# Heavy and light chain swaps in an Fv against a Haloferacales metal-binding protein

The target is a metal-binding protein from Haloferacales: MKKTELVHLHALLVLLSERVVDQGIVDRSYFEPYAELDVTPVSFRARRDRHEEAVLLLAALLAAAVSDEYEPPPDVETIRTESDSTPSSHSSAPSS

The starting Fv, numbered sequentially along each chain, is: VH: QVQLQQSGPRLVRPSQTLSLTCAISGDSISSSLQEWSWIRQSPSRGLEWLGRTLKFLFWSNEYAVSVKSRITVNPDTSRNQFTLQLNSVTPEDTALYYCARVKLIEGGLPDFYWGQGTLVTVSS VL: QSALTQPASVSGSPGQSITISCTGTSSNIGNDGGVTWYQQHPDKAPKVLLYYTSYRASGVSSRFSGSKSGNTASLTISGLQAEDQADYHCSSYDDSLGDVFGGGTKLTVL

Here is the predicted structure of the unmutated complex.
């Protein structure tokens, strides 16, 4: 993967993380392990491995956050009367 | 189109605090994927990065080791600006001070912008 | 003293190619990080030319190219033009010091 492609992926994962917070799926503090890496998508002078570490961490945090919240889209006949939502899951930072 | 307008005093006495403001128009300082920096330039020392404030999920700050004990960079979202405070200045802090932004825009491409610069003299 | 070493000046004639070097250590240029190059005309703020060693900023001519090998980065300007006369700065991220700059190189187009 080119370094610019890695940085683009890093930026997209940050945007997705902000979306997941804005939708209330997790609290913003869920992403504290990412802040501790001290590398951002605009760290253009930072080493490649720093961006890789950030991408892997964000991907793991996002996968954990949405796995507990994921429900298949309802099909056309299953607009059901019962609640199909669950409360947002709490954080489990796998690598920290 | 983003514009960065710098302001602040141009003459500061030794031992005082240098304070500069960078006002943003055309974009919001609180938008994600941005970094806001202060850089200075002098004939004897060249370009020096001083510090930055960042918004990527969280506001955070990073400061150059050489000034870390004296510097503060703060975002001010209500006024759409960010500031530099450099304490206990000496004549060696005389420089042309720039504020700068890096933003990842459409497609993750970087957009770079520098303010016009403010010459600050530290002298008694 | 600048953390990165650049020649104080270089010169070339219109149409020629020139290269400006930027030398550091394994903790900055020699790490897996990227190098940023800036062009600065008199009385103007620096403008980013290249980031990540070799990627051109928006609107920058393909005459500007960058590379690095070991602890040395290079900016190459092909097809020199009068408007390329400016100061050129490099920067890198140092593992201990953070962002560091070279001392700058004055390019004269003769």
């Amino acid at each position: 993967m080119k370094k610019t492609e890695l940085v683009h992926l890093h930026a997209l994962l940050v945007l997705l993380s902000e979306r997941v917070v804005d939708q209330g799926i997790v609290d913003r503090s869920y992403f504290e392990p990412y802040a501790e890496l001290d590398v951002t998508p605009v760290s253009f002078r930072a080493r490649r491995d720093r961006h890789e570490e950030a991408v892997l961490l964000l991907a793991a945090l996002l996968a954990a956050a949405v796995s507990d919240e994921y429900e298949p889209p309802p099909d056309v006949e299953t607009i059901r009367t019962e609640s199909d939502s669950t409360p947002s899951s709490h954080s489990s930072a796998p690598s920290s | 189109q983003v514009q960065l307008q710098q302001s602040g005093p141009r003459l500061v006495r030794p031992s005082q605090t240098l304070s500069l403001t960078c006002a943003i128009s055309g974009d919001s300082i609180s938008s994600s994927l941005q970094e806001w920096s202060w850089i200075r330039q002098s004939p004897s020392r060249g370009l020096e990065w001083l510090g930055r404030t960042l918004k990527f999920l969280f506001w955070s700050n990073e400061y150059a080791v050489s000034v870390k004990s004296r510097i503060t960079v703060n975002p001010d979202t209500s006024r759409n600006q960010f500031t530099l405070q450099l304490n206990s200045v000496t004549p060696e802090d005389t420089a042309l001070y720039y504020c700068a932004r890096v933003k990842l825009i459409e497609g993750g491409l970087p957009d770079f912008y520098w303010g016009q610069g403010t010459l600050v003299t530290v002298s008694s | 003293q600048s953390a990165l070493t650049q020649p104080a000046s270089v010169s070339g004639s219109p149409g020629q190619s020139i290269t400006i070097s930027c030398t550091g250590t394994s903790s900055n240029i020699g790490n897996d990080g990227g190098v940023t190059w800036y062009q600065q005309h008199p009385d103007k703020a620096p403008k980013v030319l290249l980031y990540y060693t070799s990627y051109r900023a928006s609107g920058v001519s393909s005459r500007f190219s960058g590379s690095k090998s070991g602890n040395t980065a290079s900016l190459t300007i092909s097809g020199l033009q009068a408007e390329d006369q400016a100061d050129y700065h490099c920067s890198s991220y140092d593992d201990s010091l953070g962002d560091v700059f070279g001392g700058g190189t004055k390019l004269t187009v003769l």

All structures and binding effects here are model predictions, and experiments might show something different.

## Heavy L33V and F58Y

With heavy L33V and F58Y, the mutant ranks about level with the start, which remains the template, the best design so far. Heavy Leu33 lies against target Ala11, Val14 and Leu15, whereas valine only grazes target Val42. Heavy Phe58 covers the target helix from Arg28 to Ala35, while tyrosine just brushes Glu32. A new salt bridge from light Asp95 to target Arg47 may help offset the lost packing.

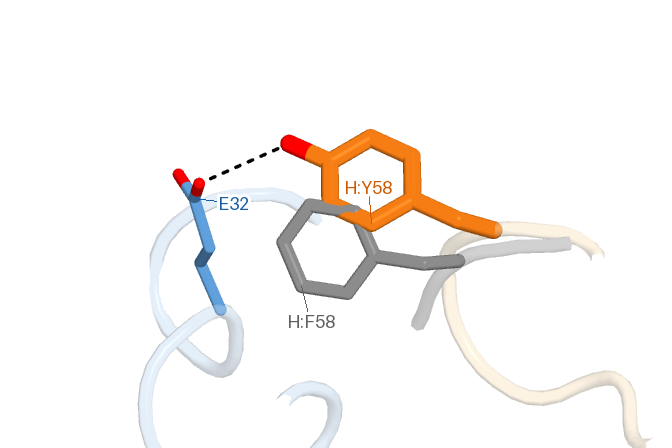
Heavy F58Y is shown near target Glu32, with the old side chain gray (overlaid on the new pose), the new one orange and target residues blue. In every panel, a dashed line is a polar contact in that particular model; the discussion ignores those that don't recur across predictions.

## Heavy L104E and light D32P

Combining heavy L104E with light D32P gives a poorer predicted binder. Heavy Leu104 rests on target Pro41, Val42 and Phe44, a hydrophobic patch that glutamate leaves for Ala11. Light Pro32 still meets target Arg47 but lacks the aspartate's hydrogen bonds to Lys3 and Arg48. Either a charge beside nonpolar surface or proline's missing backbone NH could be responsible.

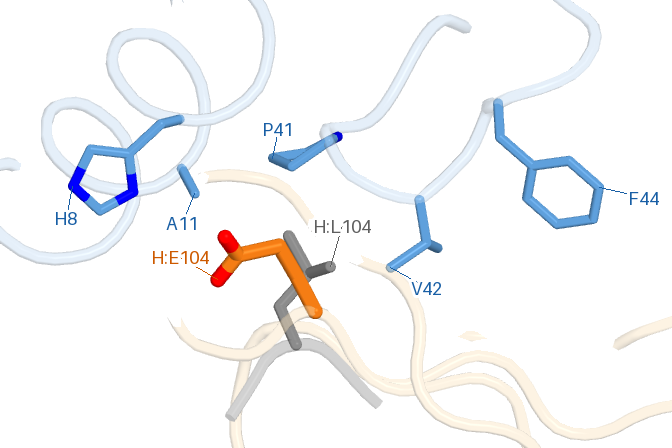
Heavy L104E is shown with target Ala11, Pro41, Val42 and Phe44.

## Heavy F56D

The heavy F56D mutant is predicted to bind far better and becomes the template. In CDR-H2, the phenylalanine touches target Val14, Thr40, Pro41 and Val42; aspartate keeps only Val14 and Thr40. Meanwhile heavy Leu33 reaches target Pro41, and target Arg45 trades hydrogen bonds with the light chain for a salt bridge to heavy Glu35. Removing the ring may let the neighbouring loops settle more favourably.

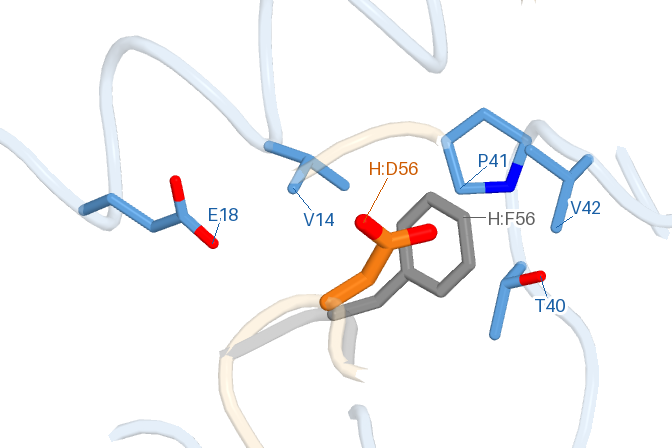
Heavy F56D appears beside target Val14, Thr40, Pro41 and Val42.

## Heavy L33V

Made alone on the new template, heavy L33V ranks worse. Valine holds on to target Pro41 but loses Ala11 and Leu15, apparently too short to reach that helix. The hydrogen bond from heavy Ser32 to target Glu18 and the heavy Glu35 salt bridge also go. The earlier neutral result came with a different background and a second swap, either of which could mask the cost.

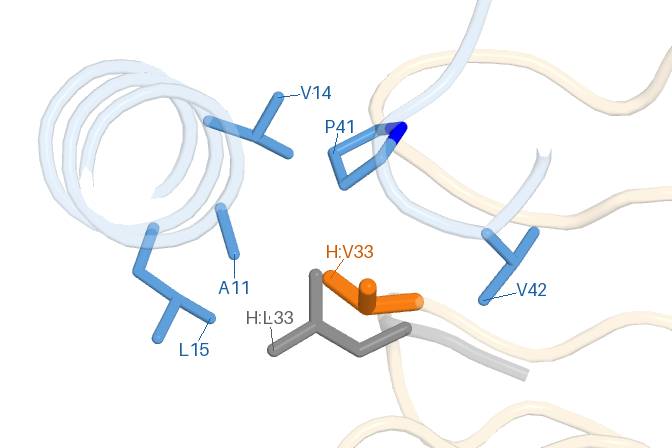
Heavy L33V is drawn with target Ala11, Leu15 and Pro41.

## Heavy D56Y and G107L

Heavy D56Y with G107L is expected to make a weaker binder. Heavy Tyr56 recovers the phenylalanine's contacts with target Pro41 and Val42, while heavy residue 107 only skims target His8 as either glycine or leucine. The returning ring is a plausible culprit, though replacing a flexible CDR-H3 glycine could also matter.

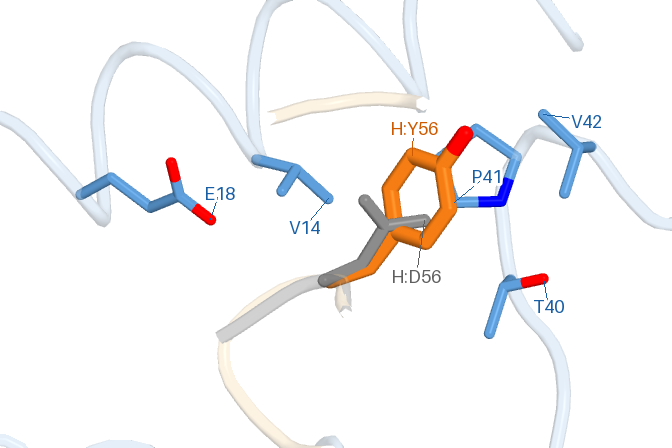
Heavy D56Y is shown against target Val14, Thr40, Pro41 and Val42.

## Heavy L104I

Heavy L104I ranks better, and the swap is carried forward. Isoleucine keeps the leucine's contacts with target Pro41 and Val42 and adds Val7, although heavy Glu35 loses its salt bridge. Branching closer to the backbone may suit this nonpolar spot between the target's helix and loop.

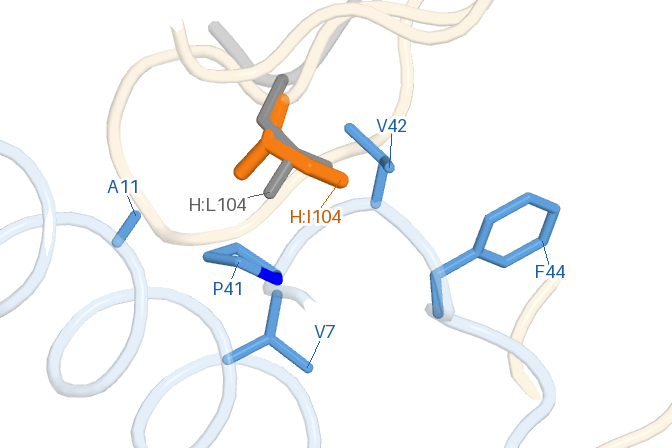
Heavy L104I appears among target Val7, Pro41, Val42 and Phe44.

## Heavy D56F

The reversal heavy D56F is less likely to bind, by the model. Where aspartate meets target Val14 and Thr40, the ring now meets only Val14. Next door, heavy Leu57 loses its backbone hydrogen bond to target Glu18 and its contact with Tyr34, suggesting that bulk here unsettles CDR-H2.

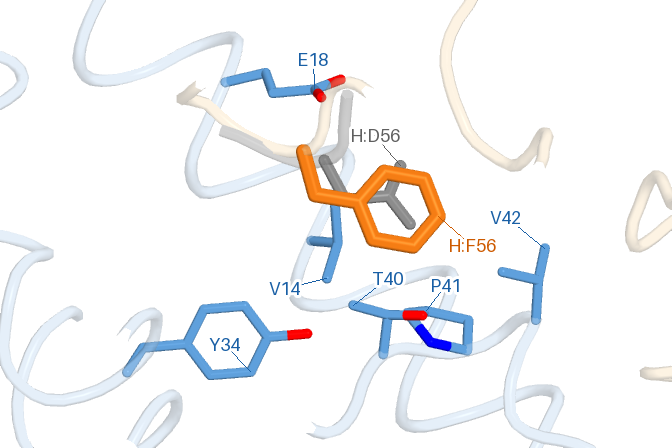
Heavy D56F is drawn with target Val14, Glu18, Tyr34 and Thr40.

## Heavy D56R and light G33E

The mutant carrying heavy D56R and light G33E ranks far worse. Arginine leaves target Val14 for Tyr34 and the backbone of Ala35, and heavy Leu57 again loses its bond to target Glu18. Light Glu33 gives up the glycine's backbone hydrogen bond to target Lys3 without forming a salt bridge. The swaps cannot be separated, but the result fits a preference for a small or acidic residue at heavy 56.

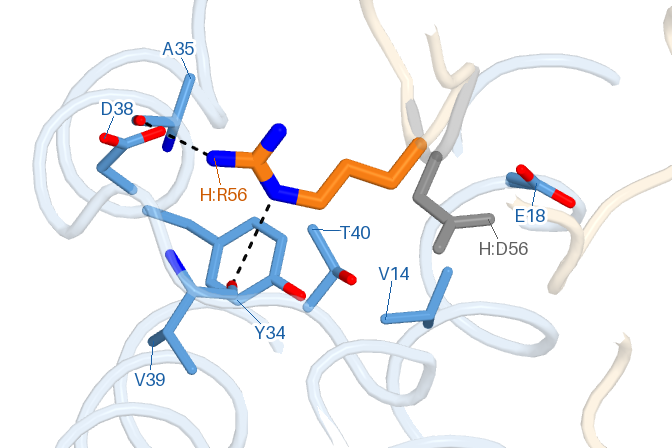
Heavy D56R is shown with target Val14, Tyr34, Ala35 and Thr40.

## Heavy Q34R and K55H

Together, heavy Q34R and K55H give a better predicted binder, and both enter the template. Heavy residue 34 hardly reaches target Val42 before or after. Heavy Lys55 sits near the like charge of target Arg28, while the largely neutral histidine makes only glancing contact with Glu18 and Arg28. Relief of repulsion is a tempting explanation, but this pair alone cannot establish it.

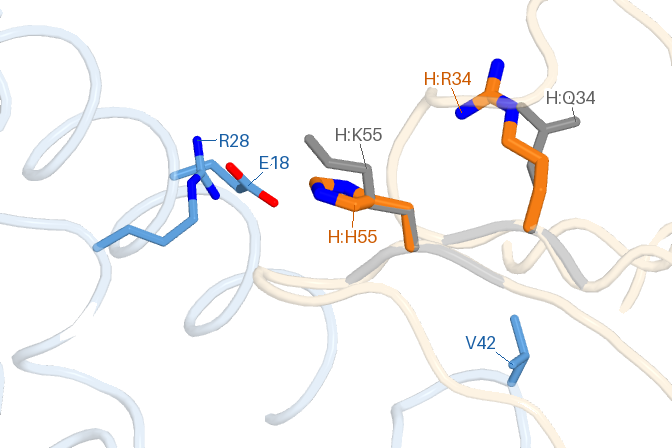
Heavy K55H and Q34R appear with target Glu18, Arg28 and Val42.

## Heavy F112Y

Heavy F112Y is predicted to bind about as well as the template and is not kept. Either ring lies against target Phe44, so the hydroxyl seems tolerated. Some neighbouring CDR-H3 packing slips, while light Asp32 gains a backbone hydrogen bond to target Lys3.

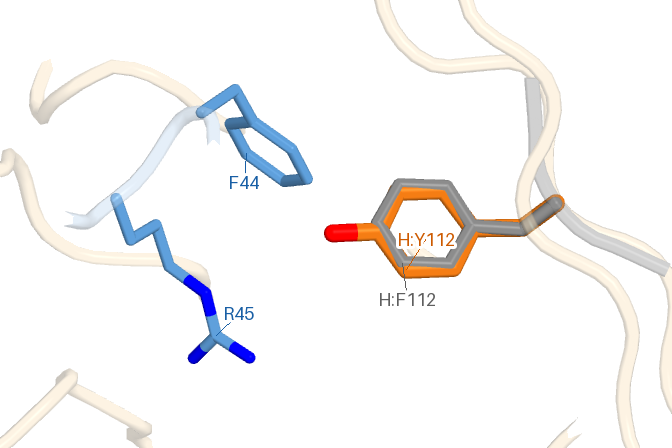
Heavy F112Y is drawn beside target Phe44 and Arg45.

## Light Y93N and D95S

Light Y93N plus D95S leaves the ranking essentially unchanged, so the template stays. Light Asn93 leans on target Arg45 as the tyrosine does, but light Ser95 loses the aspartate's salt bridge to target Arg47. That bridge may be worth little, or its loss may be balanced by heavy Arg52 no longer sitting close to target Arg45.

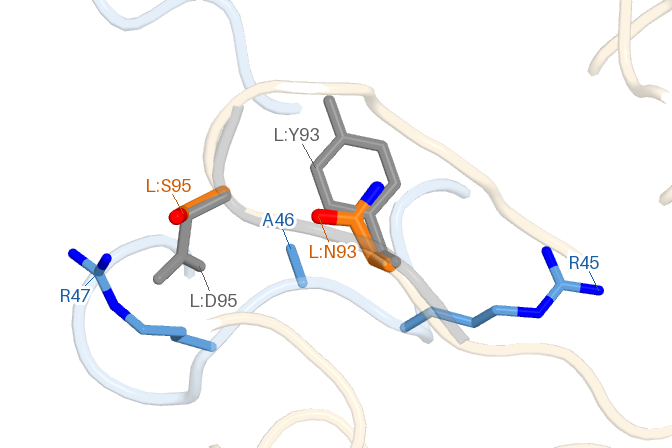
Light Y93N and D95S are shown along target Arg45, Ala46 and Arg47.

## Heavy L54T and I104L

Heavy L54T with I104L ranks about the same, and neither swap is kept. Threonine retains little of the leucine's contact with target Thr40. Heavy Leu104 keeps target Val7, Pro41 and Val42 but loses Phe44, while heavy Asp56 picks up target Pro41. Since isoleucine ranks better as a single swap, its advantage may depend on context or be offset here.

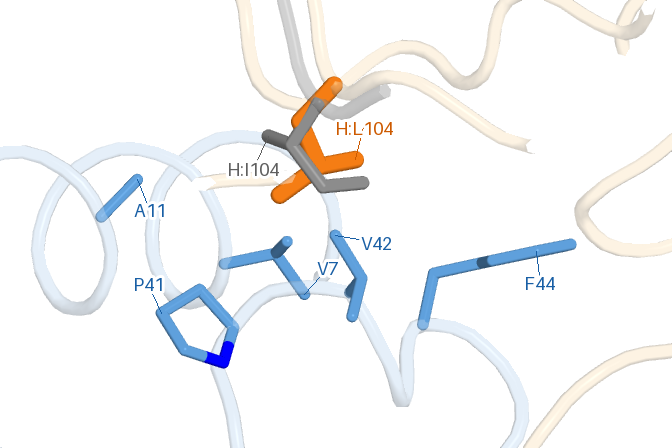
Heavy I104L appears with target Val7, Pro41, Val42 and Phe44.

## Heavy H55K

Reverting with heavy H55K gives a comparable predicted binder, and the template keeps histidine. Lysine brings its charge back near target Arg28 at no evident cost. This points to heavy Arg34 as the likelier source of the earlier gain, although its contacts do not explain why.

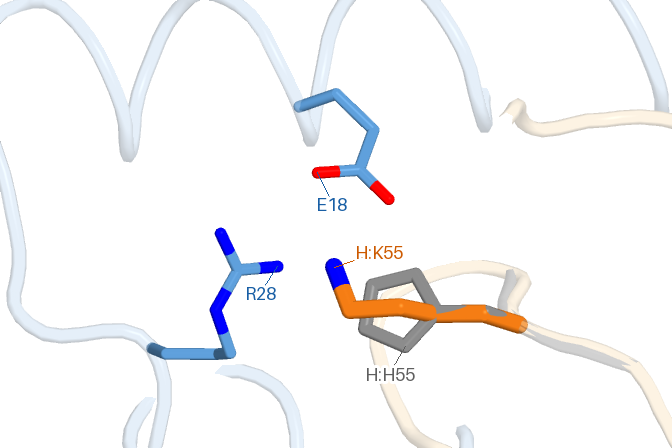
Heavy H55K is drawn near target Glu18 and Arg28.

## Heavy L57W

The heavy L57W mutant is predicted to bind worse. Leucine fits among target Ser17, Glu18, Phe31 and Tyr34. Tryptophan adds packing against target Val21 and Arg28 but loses Tyr34 and the backbone hydrogen bond to Glu18, and heavy Phe58 comes away from target Arg28 and Phe31. The indole is probably too large for this space between helices.

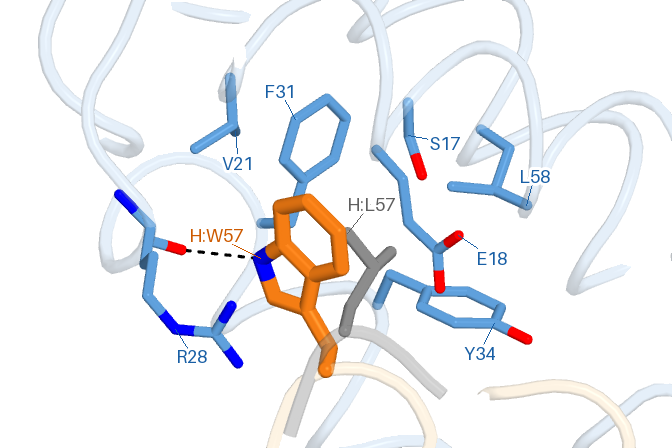
Heavy L57W is shown among target Glu18, Val21, Arg28, Phe31 and Tyr34.

## Heavy L33F

A weaker binder is expected from heavy L33F. The ring touches the same target residues as leucine: Ala11, Val14, Leu15 and Pro41. Its bulk seems to displace its neighbours, since heavy Ser32, Asp56 and Ile104 lose their contacts with target Glu18, Val14 and Pro41, respectively. New packing by heavy Leu57 and Leu109 apparently does not compensate.

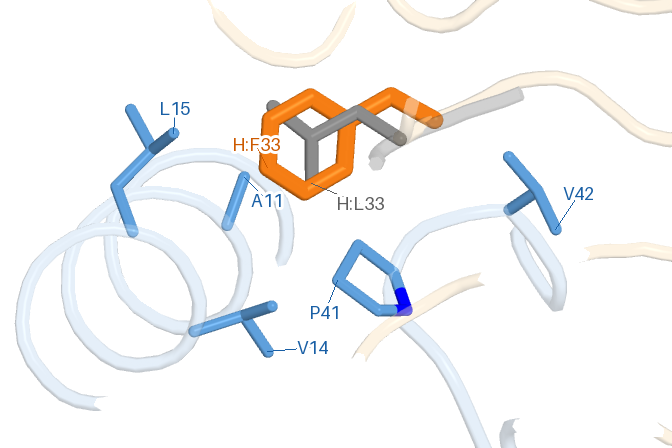
Heavy L33F appears against target Ala11, Val14, Leu15 and Pro41.

## Heavy L57I

Heavy L57I ranks on a par with the template, which stays. Isoleucine reproduces the leucine's packing and its backbone hydrogen bonds to target Glu18 and Arg28, so size seems to matter more than branching here.

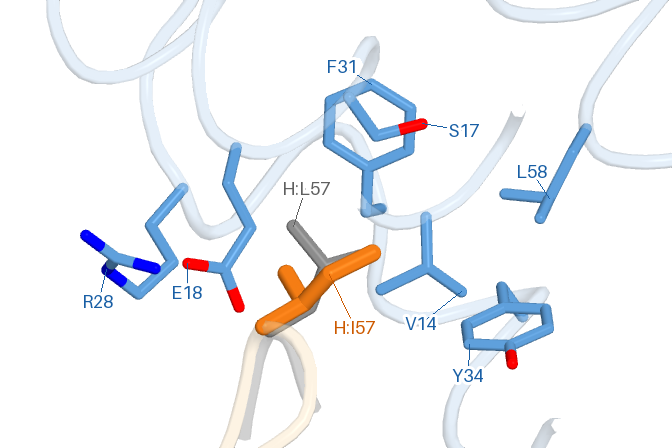
Heavy L57I is drawn with target Ser17, Glu18, Arg28, Phe31 and Tyr34.

## Heavy Q34R, K55H, F56D and L104I together

The best design overall carries heavy Q34R, K55H, F56D and L104I. It ranks far better than the start, and its interface is predicted with confidence.

Its sequence is: VH: QVQLQQSGPRLVRPSQTLSLTCAISGDSISSSLREWSWIRQSPSRGLEWLGRTLHDLFWSNEYAVSVKSRITVNPDTSRNQFTLQLNSVTPEDTALYYCARVKIIEGGLPDFYWGQGTLVTVSS VL: QSALTQPASVSGSPGQSITISCTGTSSNIGNDGGVTWYQQHPDKAPKVLLYYTSYRASGVSSRFSGSKSGNTASLTISGLQAEDQADYHCSSYDDSLGDVFGGGTKLTVL

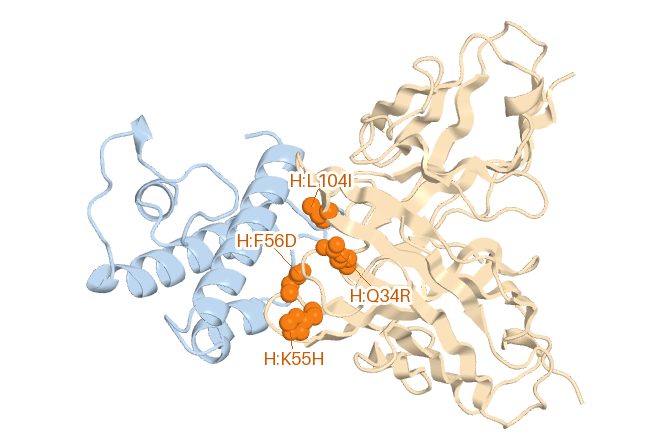
The final complex is shown with the target pale blue, the binder pale orange and the side chains that differ from the start as orange spheres.

## What the target wants from a binder

The predictions favor medium-sized aliphatic side chains on the target's nonpolar surfaces: leucine at heavy 33 against target Ala11, Val14 and Leu15, leucine or isoleucine at heavy 57 beside target Phe31 and Tyr34, and preferably isoleucine at heavy 104 between target Val7 and the Pro41 to Phe44 loop. Phenylalanine or tyrosine serves at heavy 112 against target Phe44. The strongest preference is for aspartate at heavy 56, and arginine at heavy 34 probably helps.

The light chain supplies polar partners for target Lys3, Arg45, Arg47 and Arg48. Light Asp32 and Gly33 look worth keeping, though each is changed only alongside another swap, while light 93 and 95 tolerate small polar replacements.

The model disfavors large side chains at heavy 33, 56 and 57, valine as a lone swap at heavy 33, and possibly a charge at heavy 104. A bigger residue can touch more of this target and still rank worse, so the safer choice preserves its neighbours' contacts, particularly the hydrogen bonds to target Glu18.